Target, an ESX-1 secretion-associated protein from Mycobacteroides: MTDLLLQVDPEALLSFAQQLEGRADDLEAGLAAQRMKVESVVARAGSMYTKDGRVSPVFKPMGSAVDKALDKAEENVSALTKTLRNDAELLREFVAAHEEAERRAVDGWEAGELQVKPRGAVA

Starting minibinder: NLLSSGVSAEDLIKRIKRHIKLAKKAYEEDKASFEKAIKLIEKWIENGKDASPEQIEAAKEIIKELKKLIAIKEKHVKAL

The two are predicted to dock like this:
Amino acid sequence: MTDLLLQVDPEALLSFAQQLEGRADDLEAGLAAQRMKVESVVARAGSMYTKDGRVSPVFKPMGSAVDKALDKAEENVSALTKTLRNDAELLREFVAAHEEAERRAVDGWEAGELQVKPRGAVA
Amino acid sequence: NLLSSGVSAEDLIKRIKRHIKLAKKAYEEDKASFEKAIKLIEKWIENGKDASPEQIEAAKEIIKELKKLIAIKEKHVKAL
């Protein structure tokens, strides 16, 4: 017997697995898009002139600090997206095992139904 | 084991809790890294007497995009 907190709808679990994978994709795409934007602005800023018309190398240290922060975030996003996708796969495996067990129960019911010959036994 | 009926449900709950914990830790680490970069840029804007208006605008745009990254990761954690 399973309490209501542990009762799960297999279709809801599959939907949740798809949401986990969608969130992993969104994290990767979001970081990639923002990294491209930040790197474009940093590159543009690195070619800009100071007030006195000189190209300033001051943006190089800031660009390096920003790149290091982005690299760290990429490492963390990669670790998290791997976990999200692994959890989604485990959810699918759990649903598959549940449906296999349910299938065996249906097969047992069908075998018992075949033993009940009269047509009028159906409600 | 993960394929047993009652034990499998418990293992799924443990995995969800681990996922939330990892996501929160990653969020805090990334937020701290981006905030450090933002602080360096803000310090540069404050102390950059030579900076042109265009350079200051670009620095502010970088801060804006880093804040968007923090917000993206925060949204992910809060959706858990």

All structures are predicted, and every effect is judged by a computed interface score, with nothing measured in a lab.

## Variant 1: D30L and A58W

In the binder's first helix, D30 lies against target A73 and hydrogen-bonds to N76; in its second, A58 touches target M48. With D30L and A58W, the modelled interface deteriorates, so the starting design remains the template. Leucine cannot make the hydrogen bond, tryptophan reaches target V41 and A45 too, and the binder shifts position. Either the lost bond or the added bulk could be responsible.

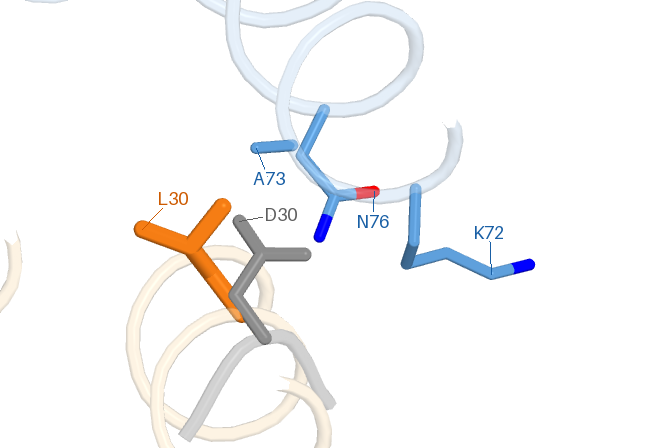
D30L beside target K72, A73 and N76, with the old side chain gray, the new one orange and target residues blue. Each close-up shows one of several predicted models, with close polar atoms joined by dashes; the description keeps to bonds found in a majority of the models.

## Variant 2: D50Y and E61Q

D50Y replaces a loop residue that grazes target T50 and K51, while E61Q neutralizes a glutamate that touches target V41 and pairs with R44. The score is essentially unchanged, and neither edit is kept. Y50 forms a backbone hydrogen bond with target K51. Q61 retains the valine contact but loses the salt bridge, which therefore looks dispensable.

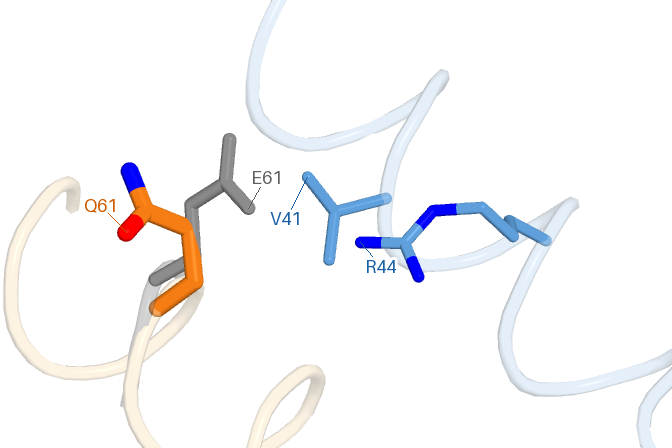
E61Q with target V41 and R44.

## Variant 3: I62T and K73Y

Both edits fall in helix 2, where I62 rests on target V41 and V42, and K73 just reaches target V77. The modelled interface improves greatly, and this variant becomes the template.

T62 only skims target V41, V42 and V66, as Y73 does target L31, A73 and V77. Elsewhere, binder A9, L12 and I16 gain contacts with target F94, L90 and D87, respectively. An aromatic ring plausibly suits its nonpolar surroundings better than lysine, but such light contacts do not explain the size of the gain, and neither edit is isolated.

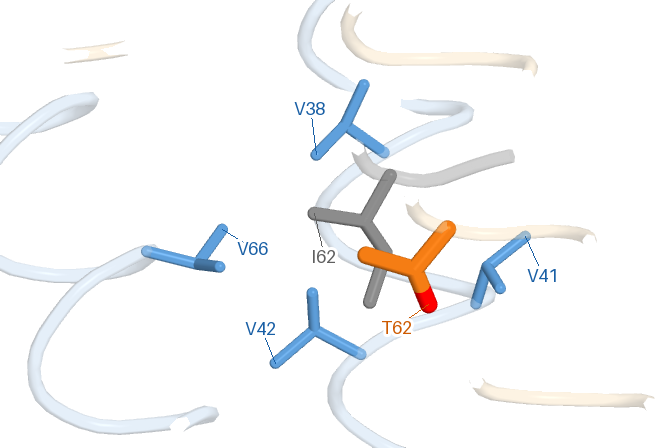
I62T among target V38, V41, V42 and V66.

## Variant 4: A9T and L69I

A9T enlarges a helix 1 residue touching target F94, and L69I reshapes a helix 2 residue against target L31 and Q34. The variant scores level with the template and is set aside. Both new side chains keep the same partners, suggesting room for modest changes of shape.

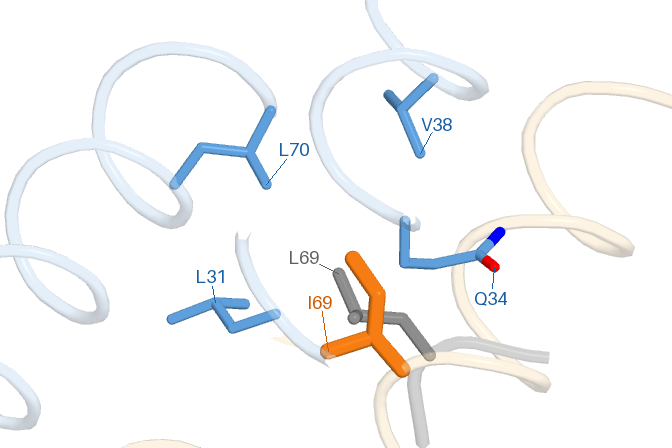
L69I near target L31, Q34, V38 and L70.

## Variant 5: A9I and L66P

A9I again alters the contact with target F94, while L66P replaces a helix 2 leucine lying against target V38 and V66. The pair is expected to reduce affinity and is dropped. I9 still meets the phenylalanine, but P66 retains only target V66, and nearby binder E61 and E65 lose polar links to target R44 and Q34. Proline, which lacks the backbone hydrogen a helix needs, is the likelier cause.

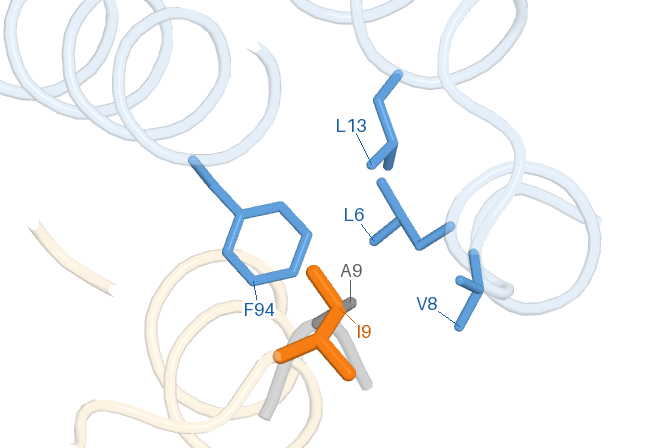
A9I with target L6, V8, L13 and F94.

## Variant 6: A37V and K49H

A37V enlarges a helix 1 alanine facing target V66; K49H changes a loop residue with no consistent target partner. The result is superior by the score, and both edits enter the template.

V37 spans target A65 and V66, while H49 still has no regular contact. Farther away, binder L2 and L3 meet target F94 and H98, and binder R15 forms a salt bridge with target D87. Fuller hydrophobic packing by valine is a reasonable explanation, although the edits are not tested separately.

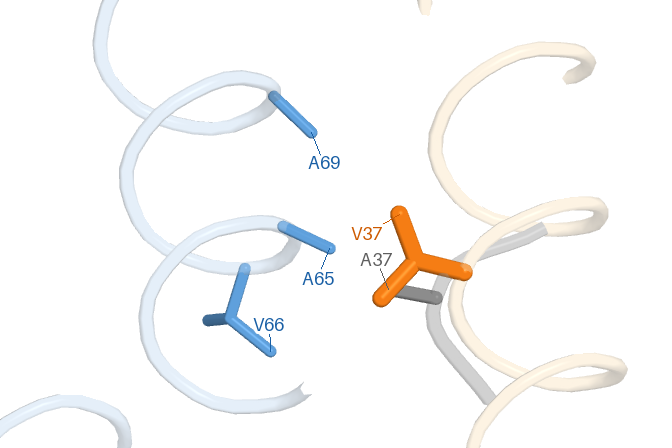
A37V beside target A65, V66 and A69.

## Variant 7: A26D and E65V

In helix 1, A26 touches target N76; in helix 2, E65 hydrogen-bonds to target Q34 and leans on V38. After A26D and E65V, the modelled interface deteriorates, and the template stands. Both residues keep their neighbors, but V65 makes no hydrogen bonds to the glutamine, and binder A58 and L66 lose contact with target A45 and V38. The cost may come from those losses or from placing aspartate's charge at the interface.

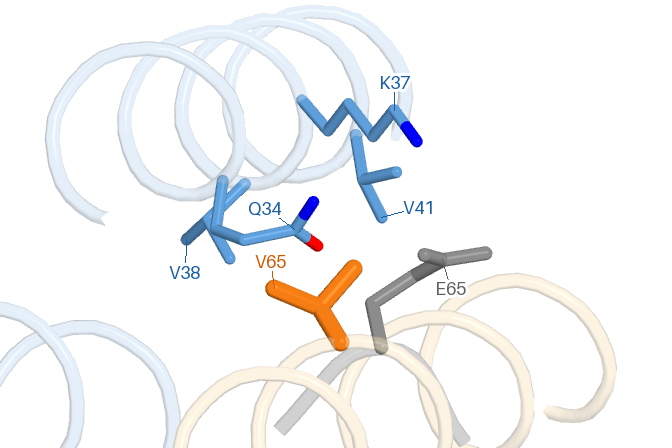
E65V with target Q34, K37, V38 and V41.

## Variant 8: L2I and I13L

L2I alters the binder's N-terminal tail where it meets target L90, E93 and F94, and I13L alters helix 1 at target F16. Predicted affinity holds steady, so neither is adopted. I2 keeps only target F94, whereas the new leucine adds target L13. These similar hydrophobic side chains may be interchangeable here, or their effects may cancel.

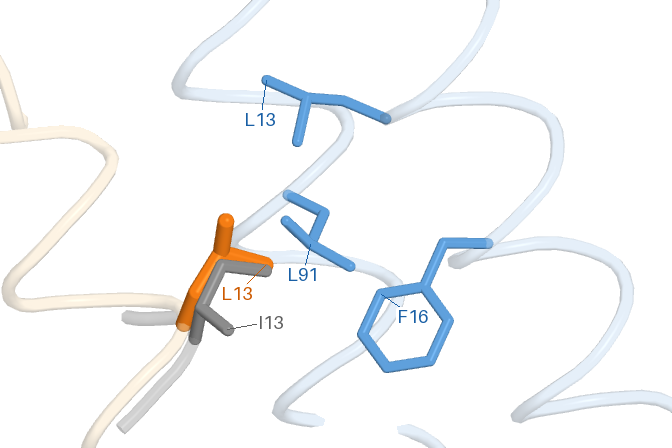
Binder edit I13L near target L13, F16 and L91.

## Variant 9: I16V and A26G

These edits trim two helix 1 residues: I16, nestled among target F16, L20, D87 and L91, and A26, next to target N76. The score hardly moves, leaving the template as it is. V16 loses only target L20, and G26 makes a backbone hydrogen bond to the asparagine. Neither missing methyl group appears essential.

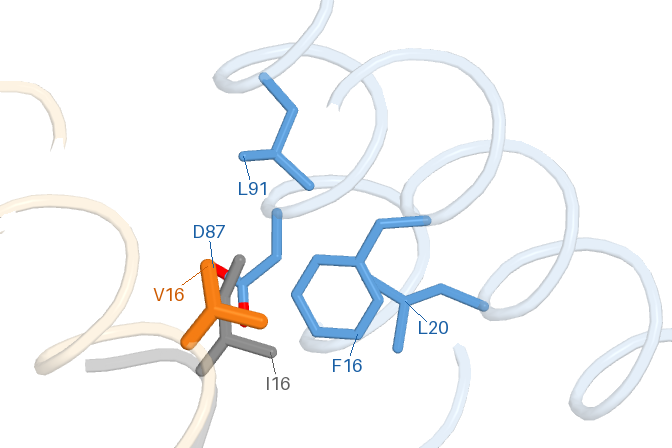
I16V among target F16, L20, D87 and L91.

## Variant 10: A26K and S33Y

A26K lengthens the residue beside target N76, and S33Y replaces a helix 1 serine that brushes target A69. The modelled interface is no better or worse, and the edits are left out. K26 keeps its neighbor and Y33 sits more firmly on the alanine. Both sites seem to accept bulk without rewarding it.

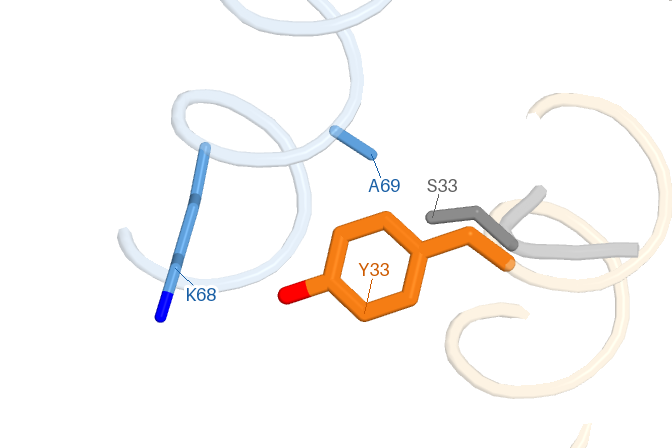
S33Y beside target K68 and A69.

## Variant 11: N1I and A79P

At opposite ends of the binder, N1 faintly contacts target A97 and A79 rests against target R23. N1I with A79P leaves expected affinity about the same and is not retained. I1 settles on target F94 and H98, while P79 loosens the arginine contact. Proline is probably tolerated because helix 2 ends here.

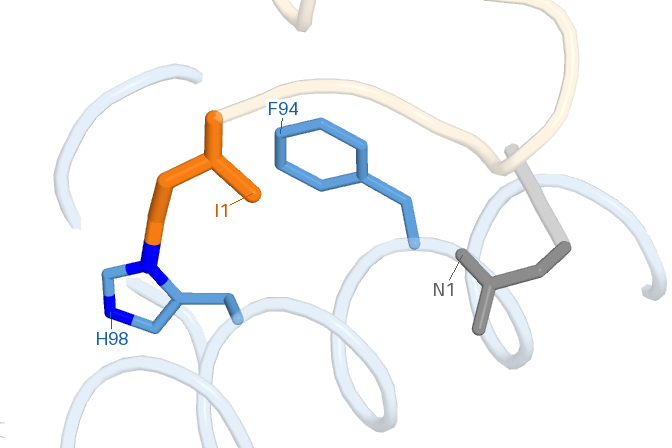
N1I with target F94 and H98, the old binder overlaid on the new pose.

## Variant 12: E65D and Y73R

E65D shortens the glutamate that hydrogen-bonds to target Q34 and touches V38. Y73R replaces a ring that, in the current template, lies against target L27, L31 and V77. By the score this variant is far inferior, and it is discarded.

D65 keeps just the backbone hydrogen bond to target Q34, and R73 contacts only target V77. Aspartate is probably too short for glutamate's interactions, while arginine brings charge to a nonpolar patch. This fits the earlier results with V65 and K73, though each edit's share is unknown.

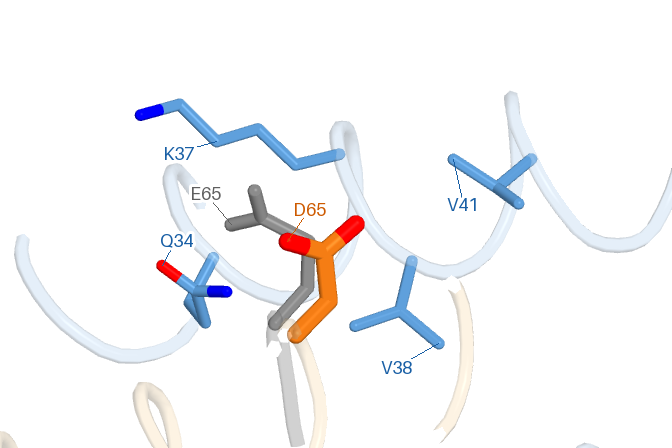
E65D alongside target Q34, K37, V38 and V41.

## Variant 13: Q55L and L69H

Early in helix 2, Q55 touches target M48; farther along, L69 meets target L31 and Q34. Together, Q55L and L69H are expected to enhance affinity, and both join the template.

L55 adds target A45 and F59, H69 adds target R35 and L70, and binder I72 now reaches target L31. Leucine may suit its hydrophobic surroundings, and histidine a site of mixed polar and nonpolar character, but the gain belongs to the pair.

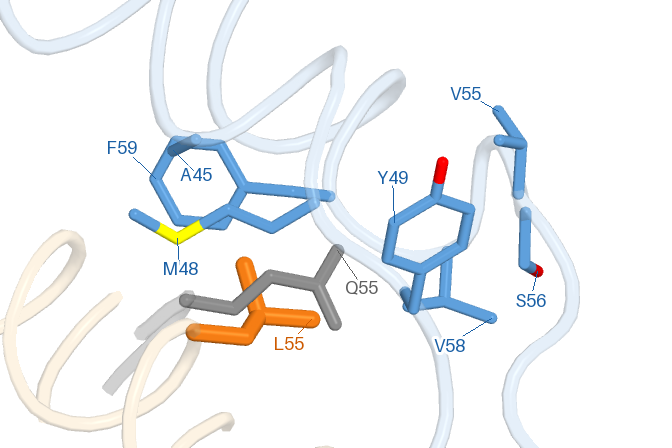
Q55L with target A45, M48, Y49, V55, S56, V58 and F59.

## Variant 14: D30Y and S52D

D30Y replaces the aspartate that touches target A73 and hydrogen-bonds to N76. S52D changes a loop serine bonded to the backbone of target Y49. The modelled interface deteriorates, and neither edit is carried forward. Y30 loses the asparagine altogether, while D52 still engages target Y49 through packing and a backbone hydrogen bond. Both replacements of D30 lose its hydrogen bond and accompany a decline, suggesting that the bond matters, though each comes with a second edit.

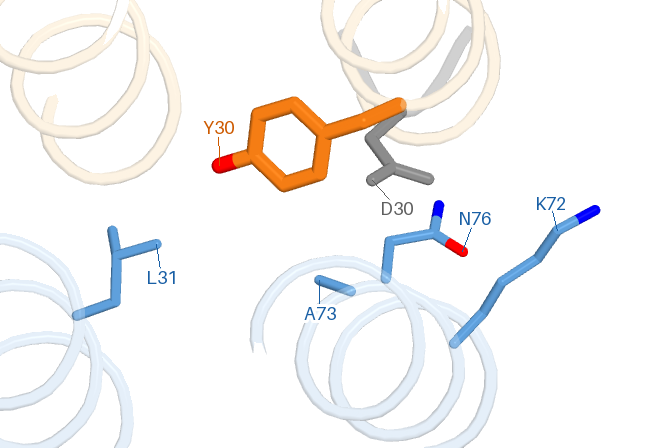
D30Y near target L31, K72, A73 and N76.

## Variant 15: L40I and K68R

L40I changes a helix 1 contact with target M62, and K68R a helix 2 lysine that grazes target Q34. The variant ties with the template, which stays. I40 preserves the methionine contact. R68 lies more closely against the glutamine but also near positively charged target K37, which could offset any benefit.

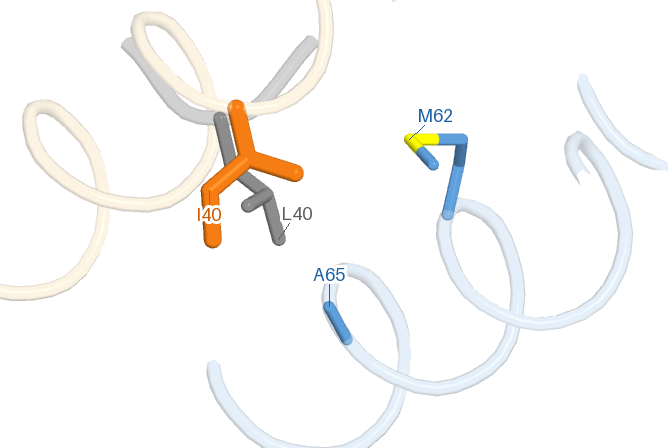
L40I beside target M62 and A65.

## Variant 16: L2I and I41V

The tail's L2 touches target F94, and helix 1's I41 touches target M62. L2I and I41V make no appreciable difference to predicted affinity and are not kept. Both contacts survive, so the exact shape of these hydrophobic side chains seems unimportant.

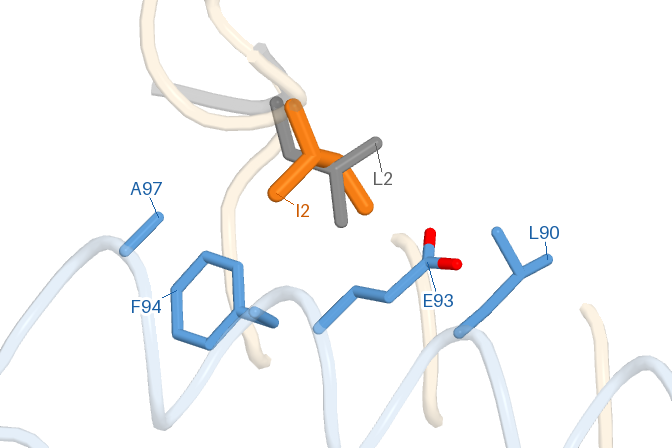
L2I with target L90, E93, F94 and A97.

## Variant 17: D50N and H76K

D50N neutralizes the loop residue skimming target T50, while H76K replaces a helix 2 histidine against target D26 and L27. The score is comparable, and the template is unchanged. N50 has no lasting contact; K76 adds target G30 and a salt bridge to D26. The charge pair brings no evident gain, perhaps because water competes for both groups.

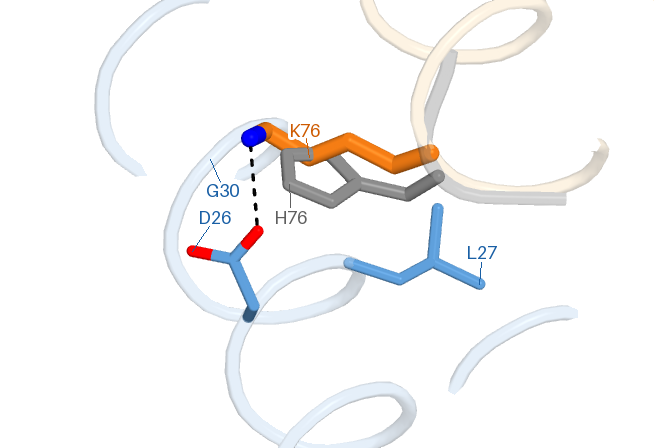
H76K next to target D26, L27 and G30.

## Variant 18: A9V and L55M

A9V enlarges the alanine at target F94, and L55M replaces the leucine among target A45, M48 and F59. The modelled interface rates about the same, and neither edit is adopted. V9 adds target L13, while M55 exchanges the leucine's partners for target S56. Unless valine compensates, L55's packing is dispensable, which cautions against crediting it for the gain in variant 13.

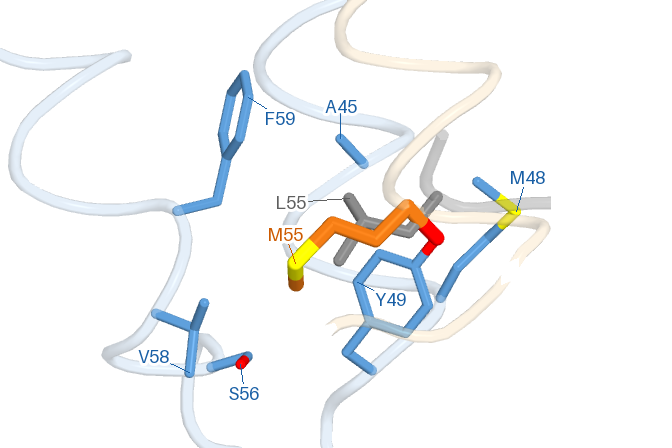
L55M with target A45, M48, Y49, S56, V58 and F59.

## What the predictions favor

The best design carries A37V, K49H, Q55L, I62T, L69H and K73Y. It is far superior to the start by the score, and its interface is predicted with confidence.

Final sequence: NLLSSGVSAEDLIKRIKRHIKLAKKAYEEDKASFEKVIKLIEKWIENGHDASPELIEAAKETIKELKKHIAIYEKHVKAL

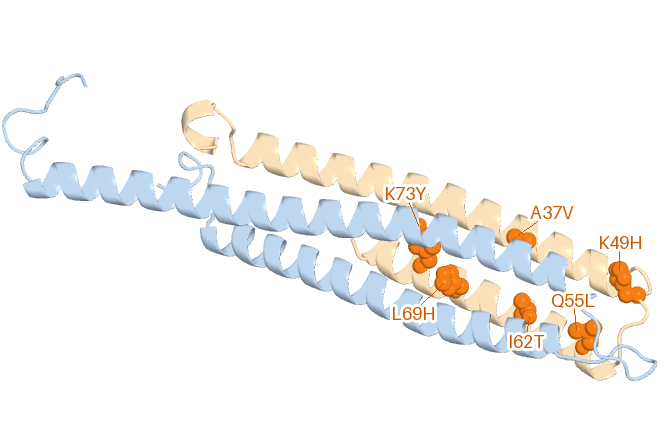
The final complex, with the target pale blue, the binder pale orange and side chains that differ from the start as orange spheres.

The predictions favor two helices presenting a long, mostly hydrophobic face. On helix 1, L12, I13 and I16 cover the target patch around F16, L91 and F94, while F34, V37, L40, I41 and W44 follow the target from A73 to V58. On helix 2, Y73 offers a ring to target L31 and V77. The gains come in pairs: threonine at 62 with tyrosine at 73 gives the largest, with others from valine at 37 with histidine at 49, and leucine at 55 with histidine at 69.

Two polar contacts appear worth preserving: binder D30 with target N76, and binder E65 with target Q34. Every variant replacing either scores lower, though always alongside another edit. Conservative hydrophobic swaps at binder positions 2, 13, 16, 40 and 41 look tolerated, and salt bridges from 61 or 76 show no clear benefit. The predictions argue against proline within helix 2 at 66 and positive charge at 73, and more tentatively against tryptophan at 58 and aspartate at 26.